The starting design was a 125-residue nanobody (VHH) modelled against the protein component of ribonuclease P from Phycisphaerales. Numbering is sequential along each chain and follows no antibody scheme.

Target sequence: MKRYRFTSAQRLHGKTDFSAVYKQGKRWYGGPLVVVAVPNDLTFNRLGLSVSRKVGNAVKRHRIKRLLRESFRLSQCEHPIGYDIIIIVRPHDLLAQVEYQTILLKSLSKLHAKWGQVNLDSVTESCPEG

Starting design: QVQLVESGGGSVQAGGSLRLSCAASGRTFSDFFMAWFRQAPGKERENVAVILWDGSSTYYAESVKGRFTISRDNAKNTVYLQMNSLKPEDTAVYYCAADENGNEYYDLAEIYQYWGQGTQVTVSS

The predicted pose of the binder on its target:
């Protein structure tokens, strides 16, 4: 996948995918986000979202889901590659997209280090920039 | 940190009733999704019932629906499982669990961060 789109292949689907990440993943507490990640055998990352009902009503939860998907999509070139990722959202005051993106990037860097996979080659080369 | 302690298990004849209690200590109980799971010998742990942090919604496994009732008392930091019309198939170790994050797929054991030690329920025919 060479596009900057958030495709179905980049999503965790159903209980089986979520269960595997929860069971085997390591966690990082990044303020309003708890990020769980486990290495996968793919050349790309996959994303699942869990937005607590304590965060707000359906409108607020859908808005946060959209902002997080956008943050993931727009920052793909900066992620360490080969992770299945769940973002768990805790109650908080709504942030701007760029703030969610900053938290996500820091969390993934910390999780990559926790997995002992400090990899100078983890910078994705699939992005179409020069 | 949260500690969960189950009580109220024991042996009962089929058709009988038991009430399990789970006392929580530590941080704010009213922030947690609470659940009961059970594990029969040789089987995987399975969800029995879930109750939202404020008691507003409950969910039950199909096998216990209509017979079991989950409830909570946030003033006493306690969750309960009223088990009526018990069957031998209900024999298991019952575990109390807590999830502070409000995850989707709340019937998955893997989402819960805090677990009690379990209490044995035995239903004889």
């Amino acid at each position: 996948m060479k596009r900057y789109r958030f495709t179905s292949a980049q999503r965790l689907h159903g209980k089986t995918d979520f269960s595997a990440v929860y069971k085997q993943g390591k966690r990082w507490y990044g303020g309003p986000l708890v990020v769980v990640a486990v290495p996968n055998d793919l050349t790309f990352n996959r994303l699942g979202l869990s937005v607590s009902r304590k965060v707000g009503n359906a409108v607020k939860r859908h808005r946060i889901k959209r902002l997080l998907r956008e943050s993931f999509r727009l920052s793909q070139c900066e992620h360490p590659i080969g992770y299945d990722i769940i973002i768990i959202v805790r109650p908080h005051d709504l942030l701007a997209q760029v703030e969610y993106q900053t938290i996500l990037l820091k969390s993934l860097s910390k999780l990559h280090a926790k997995w002992g996979q400090v990899n100078l080659d983890s910078v994705t080369e699939s992005c179409p920039e020069g | 940190q949260v500690q969960l302690v189950e009580s109220g298990g024991g042996s009962v004849q089929a058709g009988g009733s038991l009430r399990l209690s789970c006392a929580a200590s530590g941080r704010t109980f009213s922030d947690f999704f609470m659940a009961w799971f059970r594990q029969a010998p040789g089987k995987e742990r399975e969800n029995v019932a879930v109750i939202l942090w404020d008691g507003s919604s409950t969910y039950y496994a199909e096998s216990v629906k209509g017979r079991f009732t989950i409830s909570r008392d946030n003033a006493k930091n306690t969750v309960y499982l009223q088990m009526n019309s018990l069957k031998p198939e209900d024999t298991a170790v019952y575990y109390c669990a807590a999830d502070e994050n409000g995850n989707e797929y709340y019937d998955l054991a893997e989402i819960y961060q805090y677990w009690g030690q379990g209490t044995q329920v035995t239903v004889s025919s």

The binder's CDR3 lay across the target helix bearing Lys15, Phe18, Ser19, Tyr22 and Lys23. It also hydrogen-bonded to target Ser50, in a strand, and Ser52, in the following loop, and formed a salt bridge with target Lys65. CDR1 and CDR2 met a second helix at target Arg53 and Lys54. All structures and binding effects described here came from computation, not experiment.

## Variant 1

D107Y replaced a CDR3 aspartate that formed a salt bridge with target Lys15. The substitution was predicted to destabilize the complex. No reliable pose emerged, but the loss of a negative charge beside the lysine was a plausible cause.

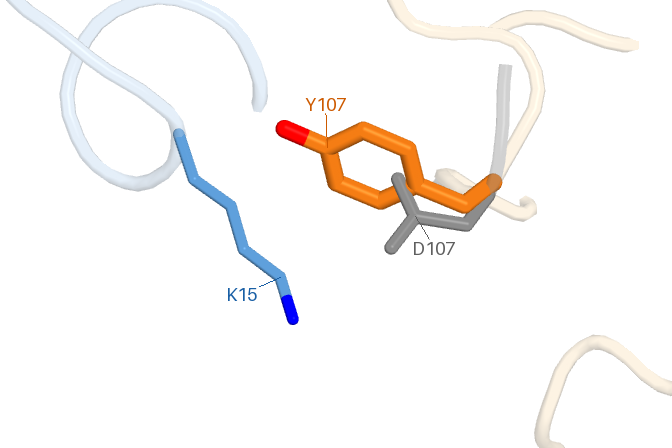
D107Y near target Lys15, with the old side chain gray, the new one orange and target residues blue. Here and below, any dashes link polar atoms that lie close in one sampled model; the text goes by what most predictions agree on, which may be fewer bonds.

## Variant 2

In S57R+N101L+Y105Q, binder Ser57 in CDR2 had made no lasting contact. In CDR3, Asn101 had touched target Ile88 and bonded through its backbone to Ser52, while Tyr105 had rested on target Gly14, Lys15 and Phe18. Predicted affinity increased, and this became the running best.

Gln105 packed on target Phe18 and Tyr22 and hydrogen-bonded to Tyr22, Ser50 and the Leu49 backbone. Arg57 lay against target Arg53 despite their like charges, and Leu101 only grazed the target. Elsewhere, binder Phe33, Leu52 and Glu104 gained contacts with target Ser52, Arg53 and the Val51 backbone, respectively. Glutamine's amide, both donor and acceptor, may have suited the polar groups between helix and strand, although its contribution was not isolated.

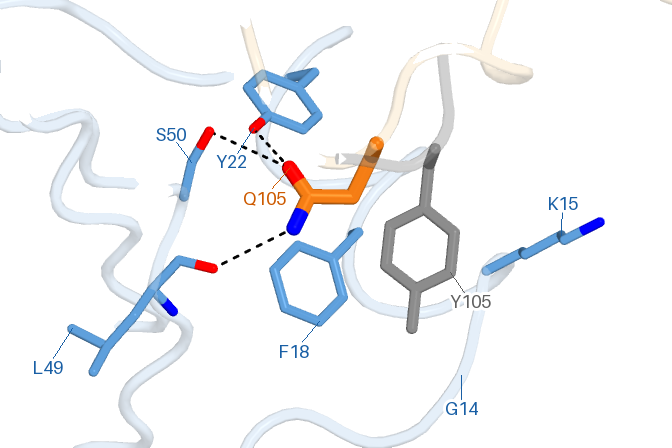
Y105Q with target Gly14, Lys15, Phe18, Tyr22, Leu49 and Ser50.

## Variant 3

R57L exchanged the CDR2 arginine lying against target Arg53 for leucine. This variant was predicted to bind more weakly than the running best. Leucine still packed on Arg53 and removed the like-charge pairing, so the contacts did not explain the result. Arginines can stack through their flat guanidinium groups, which leucine cannot imitate.

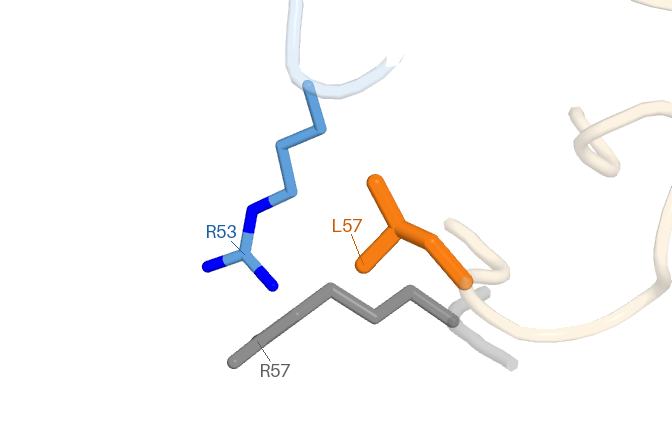
R57L beside target Arg53.

## Variant 4

R57W+N103H+E104F+L108I altered the binder's contact with target Arg53 and three CDR3 positions. Asn103 had hydrogen-bonded to target Tyr22 and Ser50, Glu104 had engaged target Ser50, Val51 and Lys65, and Leu108 had packed along the target helix from Lys15 to Tyr22. The combination was expected to reduce affinity sharply. It could not be placed with confidence. Losing the glutamate's charge and the asparagine's amide may both have mattered.

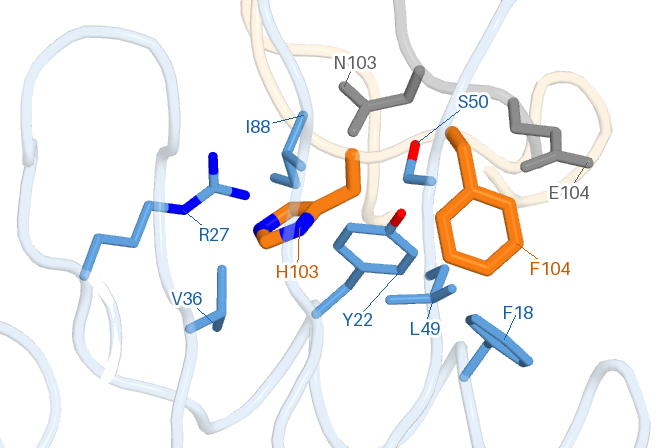
E104F+N103H laid onto the earlier design's pose, with target Phe18, Tyr22, Arg27, Leu49, Ser50 and Ile88.

## Variant 5

G102T added a side chain to a CDR3 glycine whose backbone bonded to target Ser52. Predicted affinity decreased. Thr102 bonded to target Ser50 instead, while binder Asn103 and Glu104 lost their hydrogen bonds to that serine and binder Phe33 left target Ser52. The β-branched threonine probably shifted the loop, gaining its bond at its neighbors' expense.

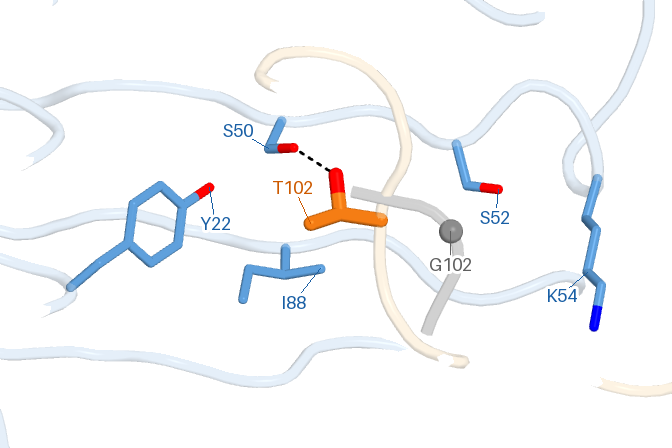
G102T with target Tyr22, Ser50, Ser52, Lys54 and Ile88.

## Variant 6

G102R replaced the same glycine, with its backbone bond to target Ser52. The substitution was predicted to destabilize the complex greatly, and the model gave no dependable pose. A long, positive side chain may have been hard to accommodate near target Arg53 and Lys54.

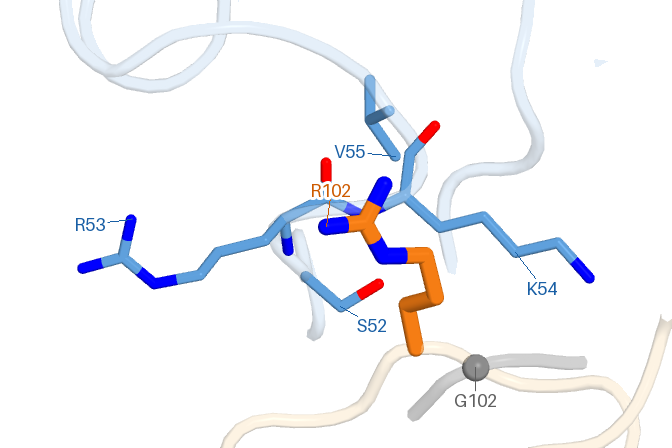
G102R laid onto the earlier design's pose, with target Ser52, Arg53, Lys54 and Val55.

## Variant 7

F33Y+L52N+R57G+L108S spanned all three CDRs. Binder Phe33 had touched target Ser52 and Lys54, binder Leu52 and Arg57 had flanked target Arg53, and binder Leu108 had covered target Lys15, Phe18, Ser19 and Tyr22. Together the substitutions were expected to hurt considerably. The binding mode was unresolved, though stripping packing surface from positions 57 and 108 offered a possible explanation.

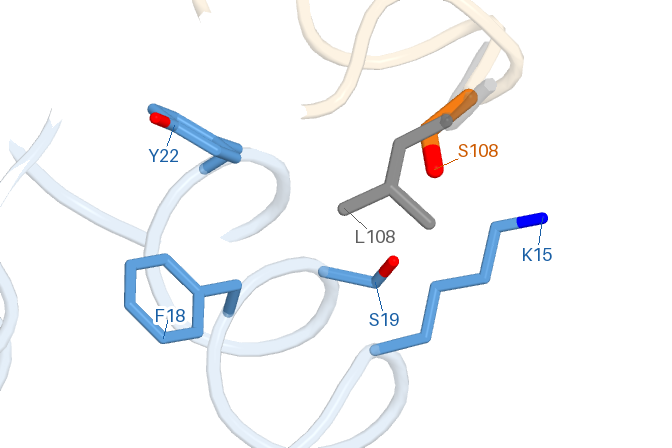
L108S with target Lys15, Phe18, Ser19 and Tyr22.

## Variant 8

In D31Y+F33L+G102D+E110F, the binder's Asp31 and Gly102 had made backbone bonds to target Lys54 and Ser52, respectively, and Phe33 had packed on both. Binder Glu110 had bonded to target Ser19 and touched Tyr22 and Lys23. Predicted affinity fell steeply. Without a trustworthy pose, the loss could not be traced to any one substitution.

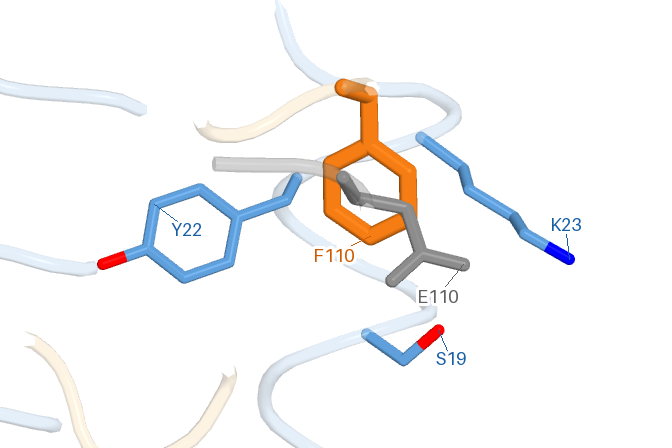
E110F with target Ser19, Tyr22 and Lys23.

## Variant 9

I111T changed a CDR3 isoleucine that packed on target Tyr22. It was predicted to stabilize the complex and was carried forward in the new running best. Thr111 kept that packing, while binder Gln105 lost its bond to target Ser50, so the contacts did not account for the gain. A smaller, more polar side chain may simply have fitted this site better.

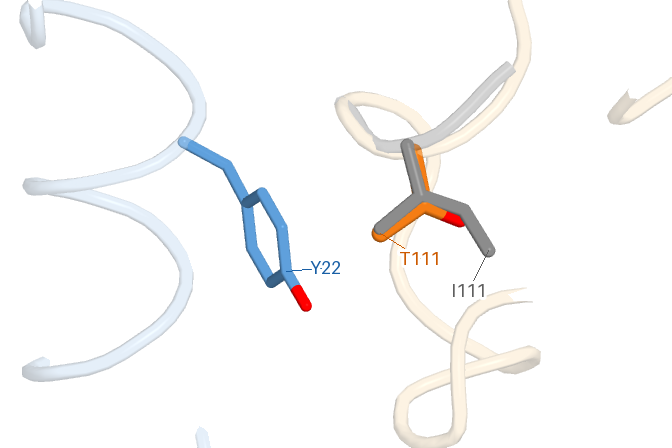
I111T beside target Tyr22.

## Variant 10

D31N+F33N+G102N+E110Y revisited the binder's backbone bonds from Asp31 to target Lys54 and from Gly102 to target Ser52. Binder Phe33 had rested on Lys54, and binder Glu110 had bonded to target Ser19 and packed on Tyr22 and Lys23. The variant was predicted to bind more tightly and became the running best.

Asn31 and Asn102 preserved the backbone bonds, whereas Asn33 made no persistent contact. Tyr110 gave up the Ser19 bond but still packed on Tyr22 and Lys23, where an aromatic ring could suit both the target's ring and the lysine's aliphatic stem. Binder Gln105 regained its bond to target Ser50, while binder Leu52 and Glu100 lost their hold on target Arg53 and Lys54. No single substitution could be credited, but position 102 evidently did not require glycine.

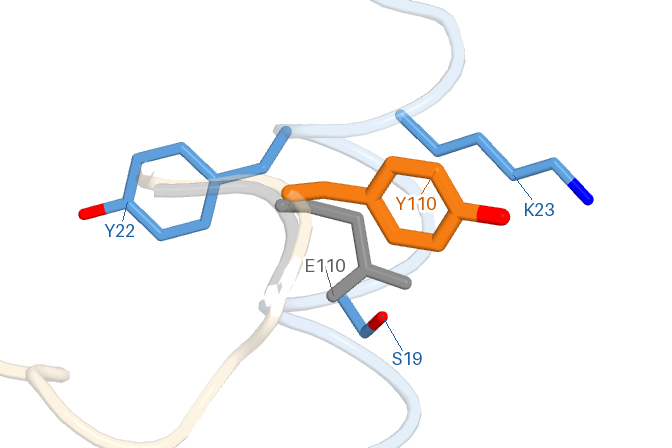
E110Y with target Ser19, Tyr22 and Lys23.

## Variant 11

L108V shortened the CDR3 leucine that covered target Lys15, Phe18, Ser19 and Tyr22. It was expected to reduce affinity. Valine reached only Lys15 and Ser19, and binder Asp107 traded its salt bridge with Lys15 for packing and a backbone bond. Leucine's reach to the target's aromatic rings therefore appeared important.

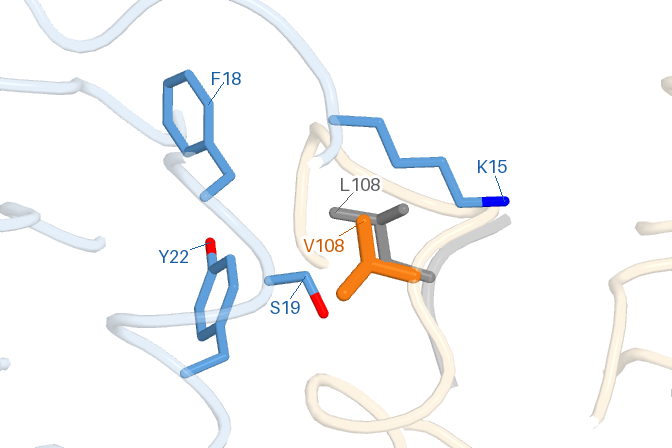
L108V with target Lys15, Phe18, Ser19 and Tyr22.

## Variant 12

R57F+Y59V+D107E replaced binder Arg57, which packed on target Arg53, binder Tyr59, which only brushed it, and binder Asp107, the salt-bridge partner of target Lys15. Weaker binding was predicted. Phe57 still met Arg53, Val59 had no stable contact, and Glu107 touched Lys15 without a salt bridge. The extra methylene may have misplaced the carboxylate, although the CDR2 changes could also have contributed.

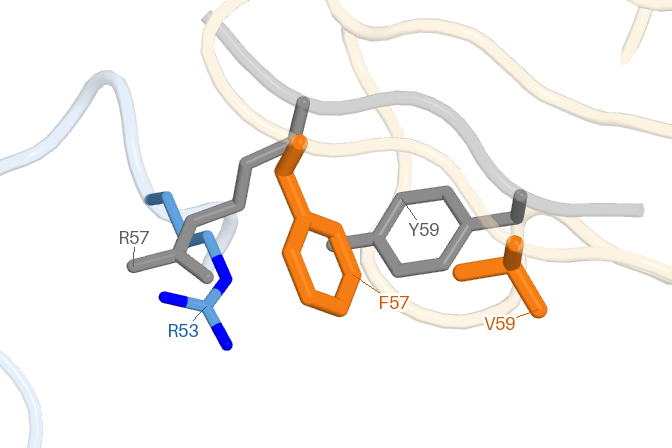
R57F+Y59V beside target Arg53.

## Variant 13

In L52D+D107E+Y110T+T111R, binder Leu52 had been at the fringe of target Arg53, and binder Asp107 had paired with target Lys15. Binder Tyr110 and Thr111 had both packed on target Tyr22, the former also on Lys23. The set was predicted to destabilize the complex strongly.

Asp52 gained a salt bridge with target Arg53 and Thr110 a bond to target Ser19. However, Glu107 lost Lys15, Thr110 lost Tyr22, and Arg111 brought positive charge near target Arg27. Binder Asn103 also stopped packing on target Tyr22 and Ile88. The disruption of CDR3 apparently outweighed the new polar contacts.

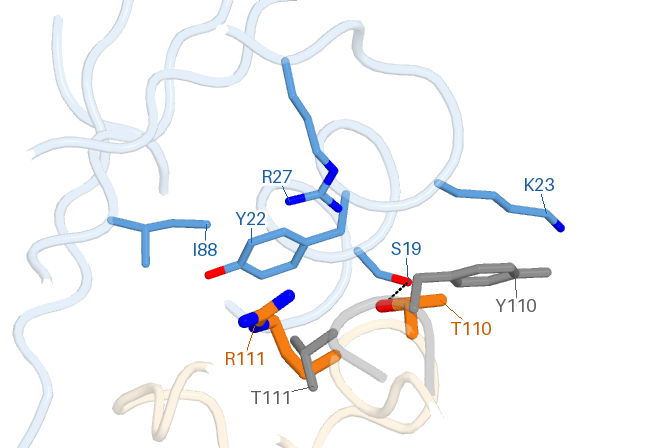
Y110T+T111R with target Ser19, Tyr22, Lys23, Arg27 and Ile88.

## Variant 14

Y59L+L101I+N103T+Y110P changed binder Tyr59, marginally in contact with target Arg53, and binder Leu101, which now packed on target Ile88. It also replaced binder Asn103, bonded to target Tyr22 and Ser50, and binder Tyr110, lying on target Tyr22 and Lys23. A large decrease in affinity was predicted, with no credible pose. Proline and the added β-branching may have distorted CDR3.

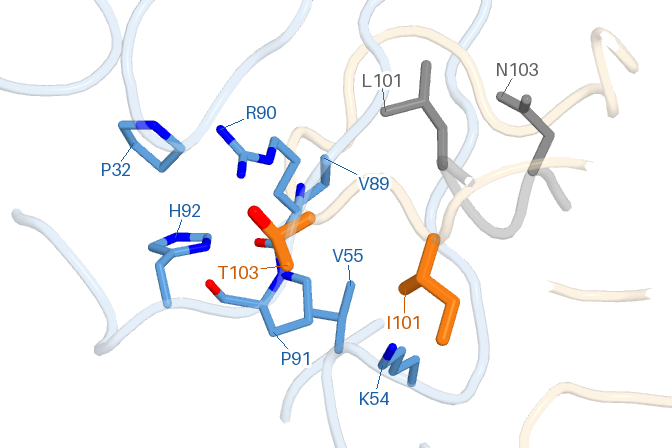
N103T+L101I laid onto the earlier design's pose, with target Pro32, Lys54, Val55, Val89, Arg90, Pro91 and His92.

## Variant 15

L52F+L108V+Y110I altered binder Leu52, at the edge of target Arg53, and binder Leu108 and Tyr110, which together covered the target helix from Lys15 to Lys23. The substitutions were expected to hurt badly, and the binder's placement was uncertain. L108V had been unfavorable alone, and removing the ring at position 110 may have weakened the same patch further.

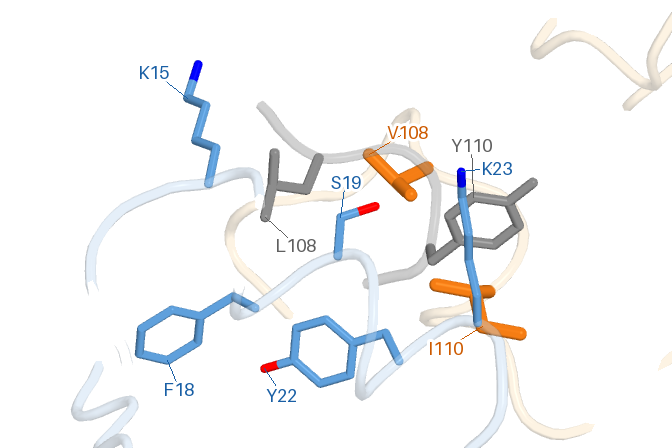
Y110I+L108V with target Lys15, Phe18, Ser19, Tyr22 and Lys23.

## Variant 16

In Y59M+N103F+Y110F, binder Tyr59 had skimmed target Arg53, binder Asn103 had bonded to target Tyr22 and Ser50 while touching Ile88, and binder Tyr110 had packed on target Tyr22 and Lys23. This variant was predicted to bind much more weakly. Both phenylalanines retained the old packing, but Phe103 could not make the hydrogen bonds. Met59 had no steady partner, and binder Leu101 left target Ile88. The missing amide at position 103 was a likely, though not isolated, cause.

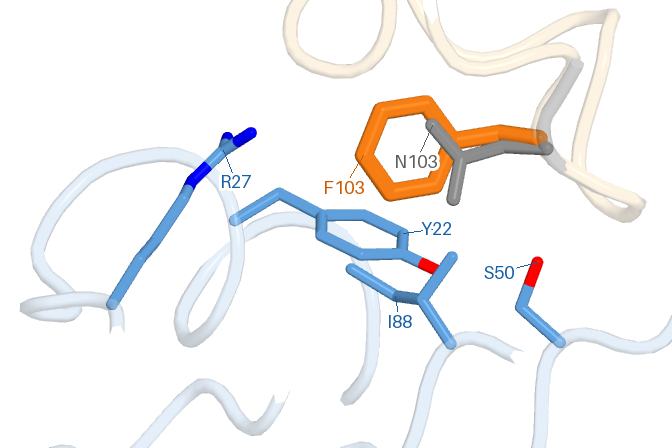
N103F with target Tyr22, Arg27, Ser50 and Ile88.

## Variant 17

L52F+D107G+L108W replaced binder Leu52, in slight contact with target Arg53, along with the binder's Asp107 and Leu108, which held target Lys15 and its helix. Predicted affinity dropped markedly, and no convincing pose was found. Glycine could not form the salt bridge, and tryptophan may have been too bulky against the helix.

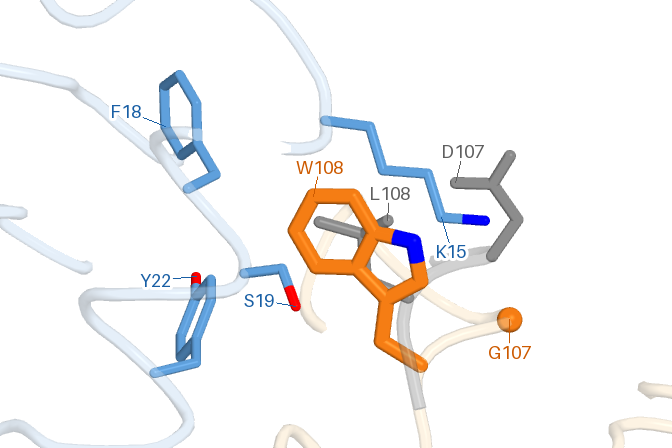
L108W+D107G with target Lys15, Phe18, Ser19 and Tyr22.

## The resulting design and the target's preferences

The best design overall was variant 10, which carried D31N+F33N+S57R+N101L+G102N+Y105Q+E110Y+I111T. It was predicted to bind much more tightly than the starting design, with a confidently modelled interface.

Final design: QVQLVESGGGSVQAGGSLRLSCAASGRTFSNFNMAWFRQAPGKERENVAVILWDGSRTYYAESVKGRFTISRDNAKNTVYLQMNSLKPEDTAVYYCAADELNNEQYDLAYTYQYWGQGTQVTVSS

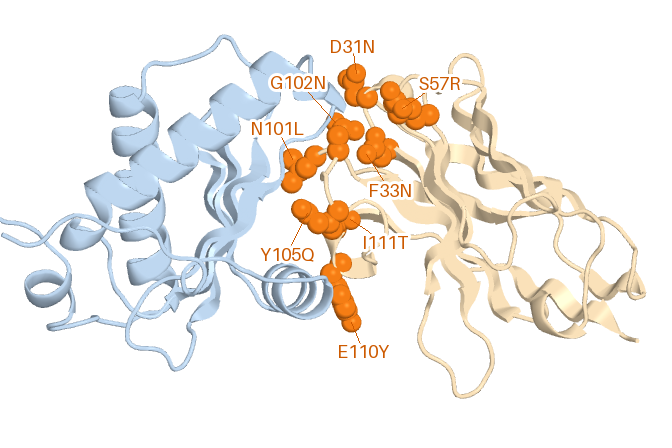
The whole final complex, with the target pale blue, the binder pale orange and side chains that differ from the start as orange spheres.

The predictions favored an interface carried mainly by CDR3, with a polar center. Binder Asn103 and Gln105 offered amides to target Tyr22 and Ser50, while acidic Glu104 and Asp107 paired with target Lys65 and Lys15. Around these, the favored design had leucine at binder position 108 to reach target Phe18 and Tyr22, tyrosine at 110 over target Tyr22 and Lys23, a small threonine at 111, and leucine at 101 on target Ile88. Binder Asn31 and Asn102 held target Lys54 and Ser52 through backbone bonds, and binder Trp53 and Arg57 packed on target Arg53.

Single substitutions argued against tyrosine at binder position 107, valine at 108, threonine or arginine at 102, and leucine at 57. Combined substitutions suggested, less firmly, avoiding the loss of Asn103 or Glu104, glutamate at 107, and positive charge at 111 near target Arg27. Although the target surface was basic, the predictions favored well-placed charges and preserved CDR3 hydrogen bonds over charge matching alone.